The target was a dynein light chain from Schistosomatidae.

Target sequence: MPDDQTKIIMAYMPKDMENNAINWFTEAYSTYTTFKDMADYLKQKFDHIYGRNWQCVIGRDFESSITHLDNNLIYFYSKSLEILLFKTAY

Starting binder sequence: QEEEPGEFVVVFTAPASEDPLATGYEILEEFNGGKRYELLDQEVEPVDPDTVRASIKFRRLERQ

In silico complex, binder last:
Amino acid sequence: MPDDQTKIIMAYMPKDMENNAINWFTEAYSTYTTFKDMADYLKQKFDHIYGRNWQCVIGRDFESSITHLDNNLIYFYSKSLEILLFKTAY
Amino acid sequence: QEEEPGEFVVVFTAPASEDPLATGYEILEEFNGGKRYELLDQEVEPVDPDTVRASIKFRRLERQ
């Protein structure tokens, strides 16, 4: 698969929010070189726009096994990385 | 180039009074329960007196 394609694995959020997650990750990827900085960027964008307590996981082959539906969650592939972004109740 | 398969970072905020590593594992258990992970790195920065931002790097251990 081409590295520049995005594949949504799971999305439980409005489409505009889904698009923002993907676009802001693309910005983070082009701006930063570490998973930490990319994840921090994406989390801070979501916290600012959509309210606090977003969690962001970025890496390779971490194999999320989420098995039940949650609100405020997106899990996608982009740039050969896995990205999981979700909000807890707190 | 420096990334290894199965490595990932969890970034979150937590109360400054709590152990951020324990919180990181709780986050993983919430969506990835039953899996085992190895801690590779941990960074914690204060955001305000009651809150820290934490970044924890894990590696997924091989499944049985």
């Amino acid at each position: 698969m081409p590295d520049d394609q995005t594949k949504i694995i799971m999305a439980y959020m409005p489409k505009d929010m889904e698009n923002n997650a993907i676009n802001w990750f693309t910005e983070a990827y082009s701006t930063y070189t570490t998973f930490k900085d990319m994840a921090d960027y994406l989390k801070q964008k979501f916290d600012h726009i959509y309210g606090r307590n977003w969690q962001c996981v970025i890496g390779r082959d971490f194999e999320s096994s989420i098995t039940h539906l949650d609100n405020n969650l997106i899990y996608f592939y982009s740039k050969s990385l896995e990205i999981l972004l979700f909000k807890t109740a707190y | 180039q420096e990334e290894e398969p199965g490595e990932f970072v969890v970034v979150f905020t937590a109360p400054a009074s709590e152990d951020p590593l324990a919180t990181g594992y709780e986050i993983l258990e919430e969506f990835n329960g039953g899996k085992r992970y190895e801690l590779l790195d941990q960074e914690v920065e204060p955001v305000d007196p009651d809150t820290v931002r934490a970044s924890i790097k894990f590696r997924r251990l091989e499944r049985q």

All structures and binding effects here were model predictions, and experiments might show something different.

## Mutant 1: V11M

Introducing V11M improved predicted binding. On the binder's first strand, Val11 had touched the target's Ala39 and Asp40 and made a backbone hydrogen bond with Cys56. Methionine kept these and also reached Lys36 and Lys43, whose hydrocarbon stems probably suited its long, nonpolar side chain. This became the parent sequence.

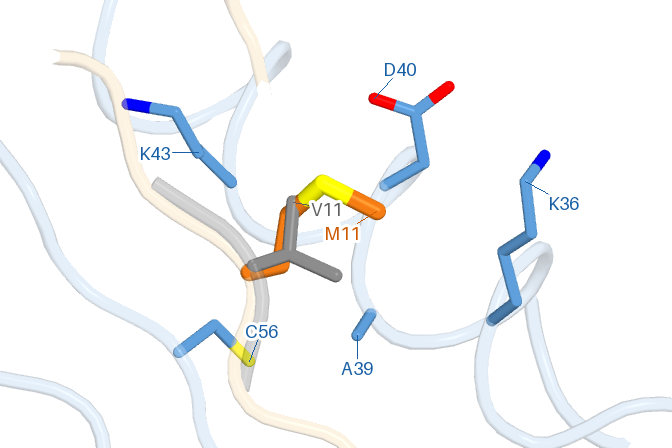
V11M near Lys36, Ala39, Asp40, Lys43 and Cys56, with the old side chain gray, the new one orange and target residues blue. Dashes in these pictures mark polar contacts in a single prediction; the text follows the consensus of the predictions, so the two can differ.

## Mutant 2: F8E+E30S

Against the target, F8E+E30S was predicted to perform far worse than the parent sequence. The binder's Phe8 had rested on the target's Val57 and Phe62, while its Glu30 had hydrogen-bonded to His68. The mutant could not be placed reliably. A charge on that hydrophobic patch was plausibly costly, but neither replacement was isolated.

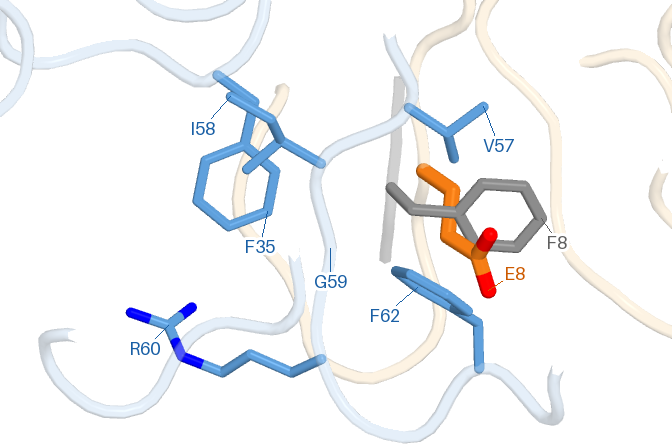
F8E near the target's Val57, Gly59 and Phe62.

## Mutant 3: E4A+P5E+E7M

Modeling suggested that, upon E4A+P5E+E7M, the binder retained its affinity. Loop positions 4 and 5 still only grazed the target around Arg60. Position 7 bonded to that arginine through its backbone, which methionine could do as well as glutamate.

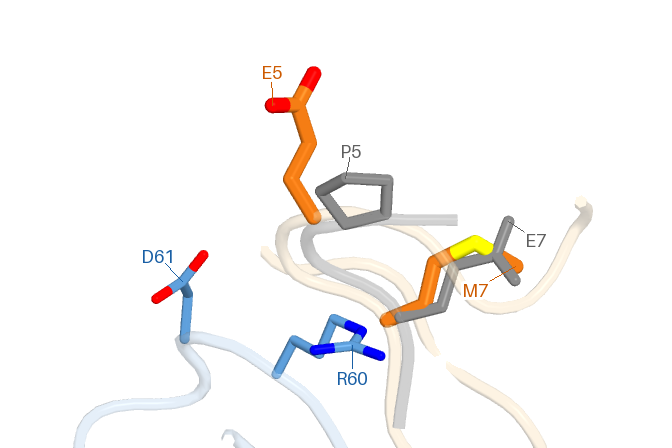
E7M and P5E near the target's Arg60 and Asp61.

## Mutant 4: V9A+N32D

Introducing V9A+N32D caused a steep decline in predicted binding. The binder's Val9 had nestled against the target's Phe35 and Lys36, and its Asn32 had hydrogen-bonded to the backbone of Phe62 and Ser65. No dependable bound arrangement emerged. Alanine offered less nonpolar surface and aspartate lacked asparagine's hydrogen-bond donor, so either could have contributed.

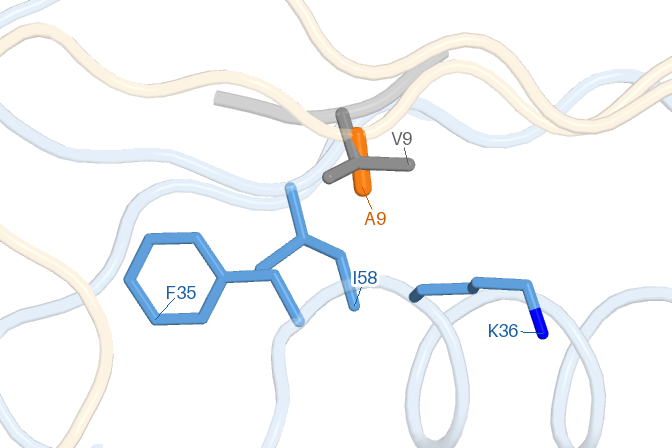
V9A near the target's Phe35, Lys36 and Ile58.

## Mutant 5: E3D

The E3D mutant performed on par with the parent sequence in the predictions. The shorter acid, in the binder's opening loop, still touched the target's Phe35.

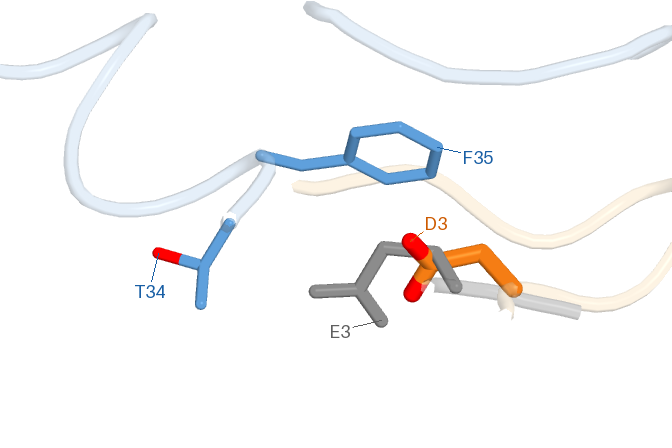
E3D near the target's Thr34 and Phe35.

## Mutant 6: T13D+F58L

Modeling suggested that the binder gained affinity upon T13D+F58L. On the first strand, Thr13 had leaned against the target's Lys43. Aspartate formed a salt bridge with it, despite the like charge of nearby Asp47, and the binder's Arg53 gained a hydrogen bond to the target's Gln44. Position 58 had no lasting target contact either way. The salt bridge was an attractive explanation, though never tested separately. Both replacements entered the parent sequence.

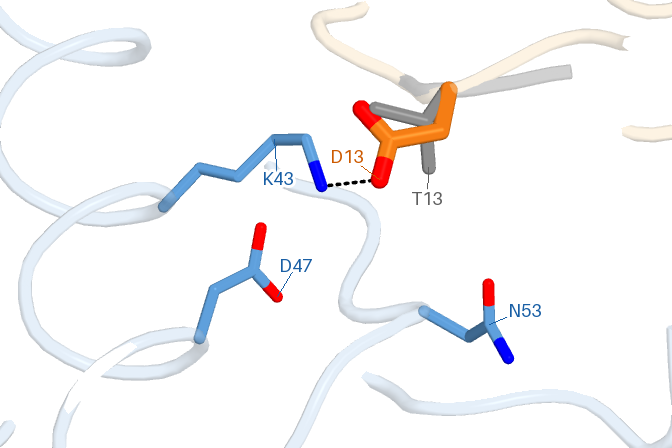
T13D near the target's Lys43, Asp47 and Asn53.

## Mutant 7: F12I+E43D

Introducing F12I+E43D lowered predicted binding. The binder's Ile12 met the target's Gln55 more fully than phenylalanine had, and its Asp43 preserved the salt bridge to Lys36. Farther away, the binder's Phe31 lost contact with the target's Phe62 and backbone bonds to Ser65 and Ile66, suggesting a shift in how the binder sat.

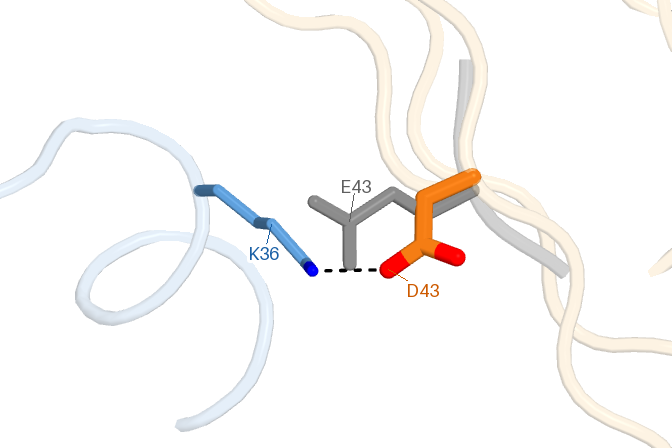
E43D near the target's Lys36.

## Mutant 8: E4G+M11V+S55A

Against the target, E4G+M11V+S55A was predicted to match the parent sequence. Binder position 4 remained peripheral. Returning to Val11 gave up the target's Lys36, while Ala55, on the binder's third strand, pressed against that lysine more than serine had. These effects may have offset each other. The parent sequence kept Met11.

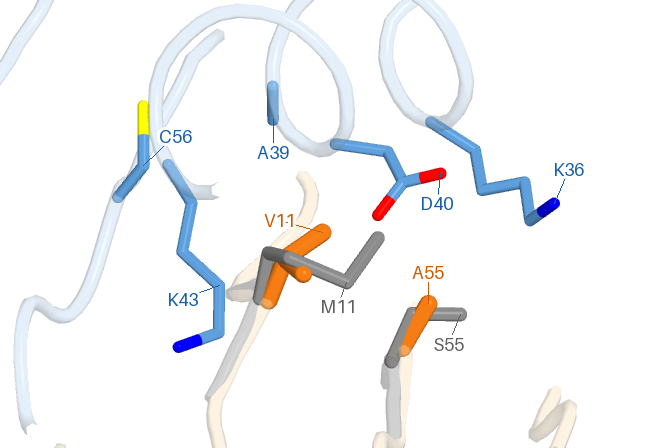
M11V and S55A near the target's Lys36, Ala39, Asp40 and Lys43.

## Mutant 9: N32T+E43Y

Modeled affinity held steady upon N32T+E43Y. The binder's Thr32 lost asparagine's hydrogen bonds to the target's Phe62 and Ser65, and its Tyr43 touched Lys36 without glutamate's salt bridge. The contacts did not explain why these losses were tolerated.

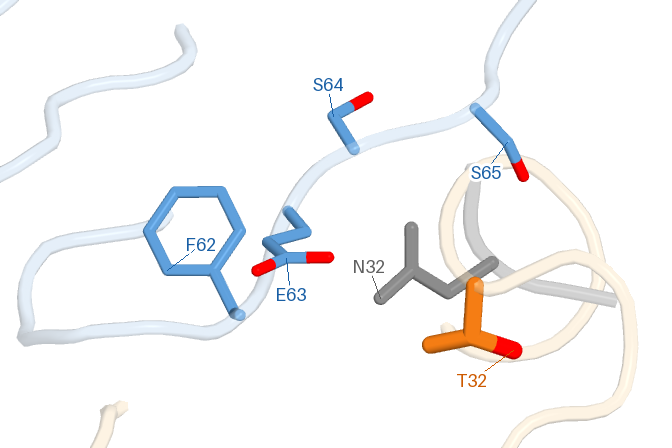
N32T near the target's Phe62, Glu63, Ser64 and Ser65.

## Mutant 10: F12N+S55A

Introducing F12N+S55A sharply reduced predicted binding. Like phenylalanine, the binder's Asn12 only brushed the target's Lys43 and Gln55, while Ala55 again met Lys36. Elsewhere, the binder's Asn32 lost its hydrogen bonds to the target backbone. Since S55A had been tolerated in mutant 8, suspicion fell on F12N. Phe12 may have supported the binder's own fold, which would also fit mutant 7.

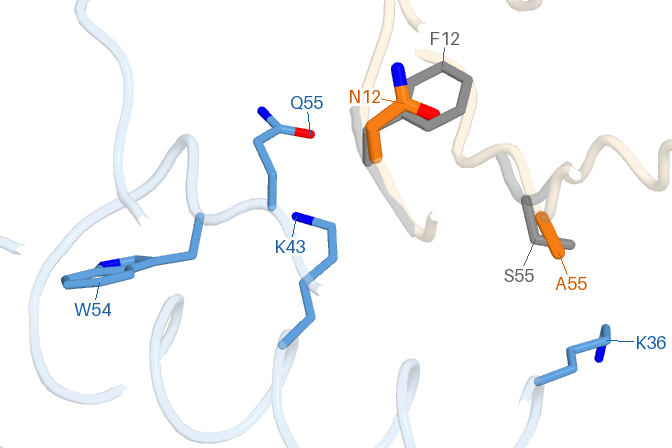
F12N and S55A near the target's Lys36, Lys43 and Gln55.

## Mutant 11: G6D

The G6D mutant was computed to bind about as well as the parent sequence. The backbone of the binder's Gly6 had hydrogen-bonded to the target's Asp61, whereas aspartate merely skimmed Arg60 and Asp61. That loop bond appeared dispensable.

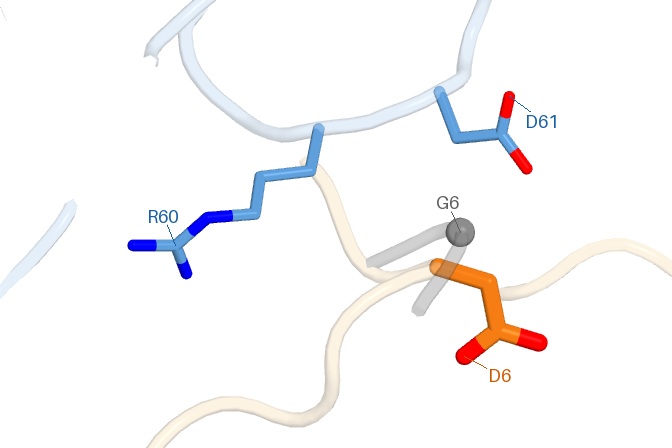
G6D near the target's Arg60 and Asp61.

## Mutant 12: M11K

Modeling suggested that the binder lost affinity upon M11K. Lysine formed a salt bridge with the target's Asp40 but gave up Lys36, and the binder's Arg53 lost contact with the target's Lys43 and Gln44. An extra positive charge among these basic side chains probably cost more than the bridge returned.

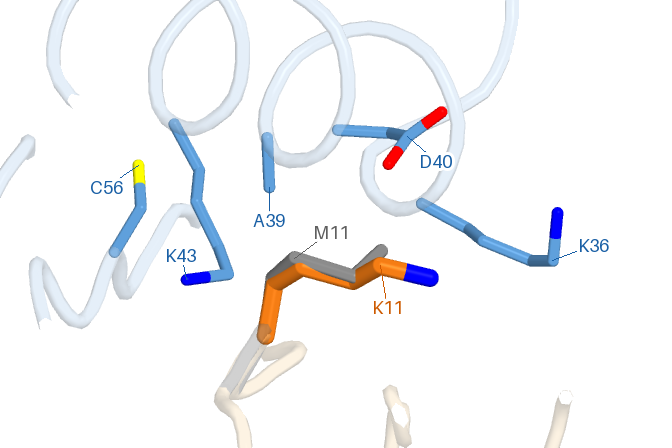
M11K near the target's Lys36, Asp40 and Lys43.

## Mutant 13: F8V

Introducing F8V weakened predicted binding. The binder's Phe8 had spanned the target's Val57, Gly59 and Phe62, but valine no longer reached Val57. The binder's Phe31 and Asn32 also lost hydrogen bonds along the target's Ser64 to Ile66 stretch. The large ring seemed both to cover the patch and to steady nearby contacts.

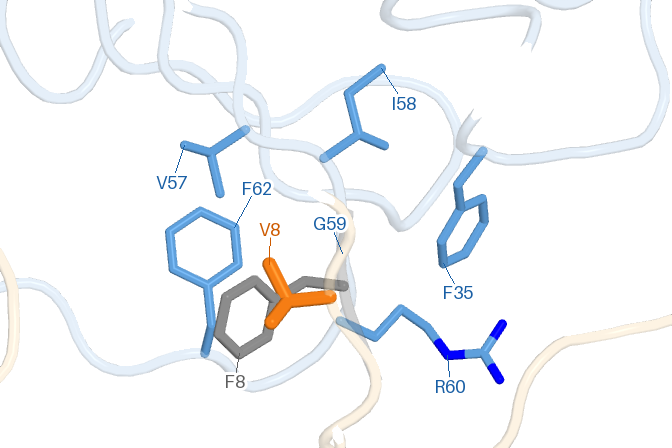
F8V near the target's Val57, Gly59 and Phe62.

## Mutant 14: Q1S+P5G+F31V

Against the target, Q1S+P5G+F31V was predicted to outperform the parent sequence. Binder positions 1 and 5 made little or no target contact before or after. At the end of the binder's helix, Val31 gave up phenylalanine's packing against the target's Val57, Phe62 and Ile66, but kept Leu84 and Phe86 and settled against Ser64. The binder's Asn32 gained hydrogen bonds to the target's Glu63 and Ser65.

A smaller side chain may have let this region fit more snugly, although F31V was not isolated. All three replacements joined the parent sequence.

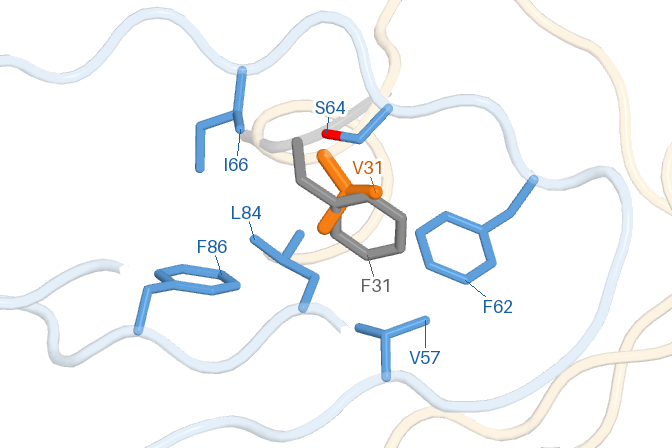
F31V near the target's Val57, Phe62, Ser64, Ile66, Leu84 and Phe86.

## Mutant 15: E4G

Modeling indicated unchanged affinity upon E4G. Neither glutamate nor glycine at this binder loop position held any persistent contact with the target.

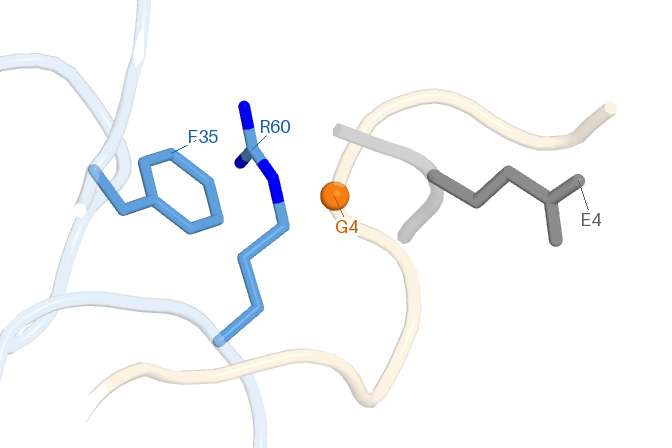
E4G with the target's Phe35 and Arg60.

## Mutant 16: N32R

Introducing N32R brought a decline in predicted binding. The binder's Asn32 had hydrogen-bonded to the target's Phe62, Glu63 and Ser65, whereas arginine scarcely reached Glu63. The binder's Val31 also lost its backbone bonds to the target's Ser64, Ser65 and Ile66, with its Glu30 now bonding to Ser65. Since the small threonine had been tolerated in mutant 9, arginine's bulk or charge may have displaced the segment.

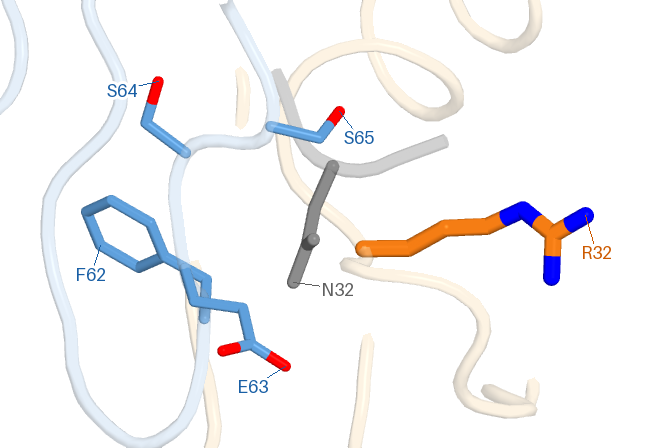
N32R near the target's Phe62, Glu63, Ser64 and Ser65.

## Mutant 17: F8L+T23V+R63P

The F8L+T23V+R63P mutant fared worse than the parent sequence in the predictions. The binder's Leu8 kept the target's Val57 and Phe62 but missed Gly59, and its Gly6 and Asn32 each lost some contact. Binder positions 23 and 63 stayed clear of the target, making F8L the likeliest cause, though indirect effects remained possible.

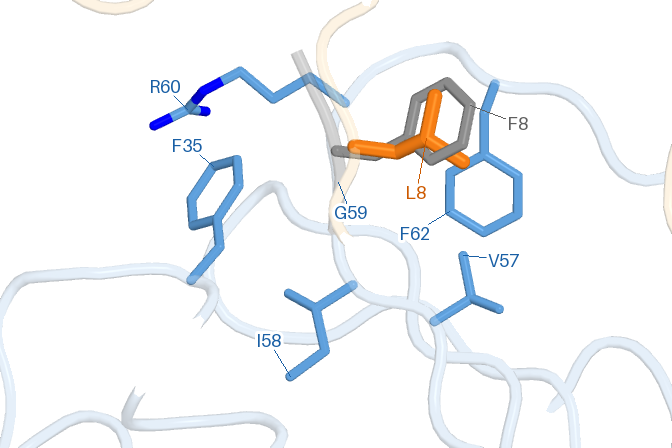
F8L near the target's Val57, Gly59 and Phe62.

## Mutant 18: E4G+F8L

Modeling suggested that affinity fell upon E4G+F8L. The binder's Gly4 hardly met the target, and its Leu8 held Val57 but lost Gly59 and Phe62. Because E4G alone had been neutral, the decline pointed to leucine, which apparently could not match a flat aromatic ring.

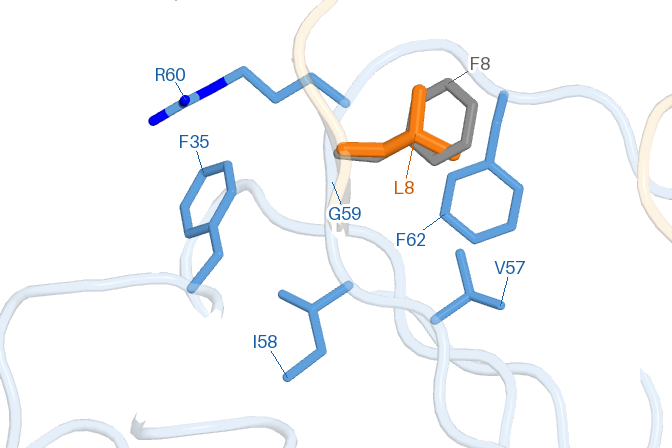
F8L beside the target's Val57, Ile58, Gly59 and Phe62.

## Mutant 19: F8L+M11I

Introducing F8L+M11I produced a large drop in predicted binding. The binder's Leu8 again missed the target's Gly59, and its Ile11 kept Ala39, Asp40 and Lys43 but lacked methionine's reach to Lys36. The binder's Ser55 gained contact with that lysine without rescuing the mutant. The drop exceeded those of the other F8L mutants, suggesting that isoleucine added a penalty.

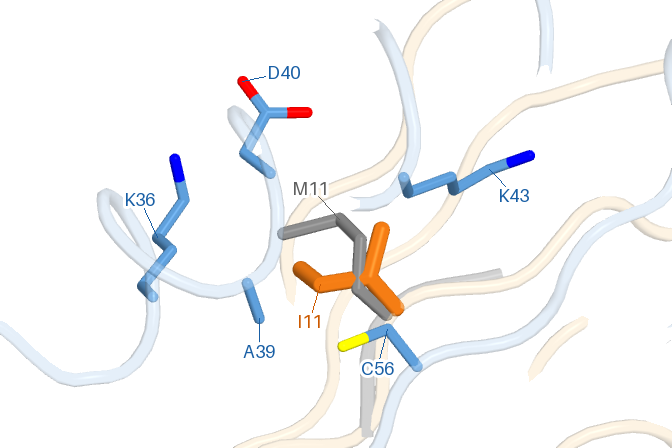
M11I near the target's Lys36, Ala39, Asp40 and Lys43.

## Lessons from this target

Mutant 14 was the best design overall, carrying Q1S+P5G+V11M+T13D+F31V+F58L. It had a confidently modeled interface and far better predicted binding than the start.

Final binder sequence: SEEEGGEFVVMFDAPASEDPLATGYEILEEVNGGKRYELLDQEVEPVDPDTVRASIKLRRLERQ

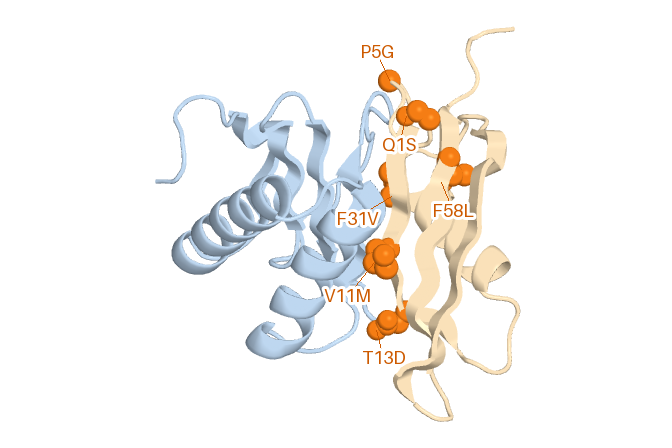
The final complex, with the target pale blue, the binder pale orange and side chains that differ from the start as orange spheres.

The predictions favored a binder whose first strand paired with the target backbone at Cys56, Ile58 and Arg60. Along it, they favored aromatic Phe8 over the target's Val57, Gly59 and Phe62, and long, uncharged Met11 between Lys36 and Lys43. With less certainty, since these positions changed only in combinations, they favored nonpolar Val9 against the target's Phe35, an acid at position 13 facing Lys43, and retention of Phe12.

Around the end of the binder's helix, the preferred design placed compact, hydrophobic Val31 against the target's Leu84 and Phe86, with small, polar Asn32 bonding along Phe62 to Ser65. The binder's opening loop tolerated varied replacements.

The predictions argued against shrinking or charging binder position 8, placing lysine at 11 or arginine at 32, and probably replacing Phe12. A new salt bridge was not enough when the surrounding fit suffered.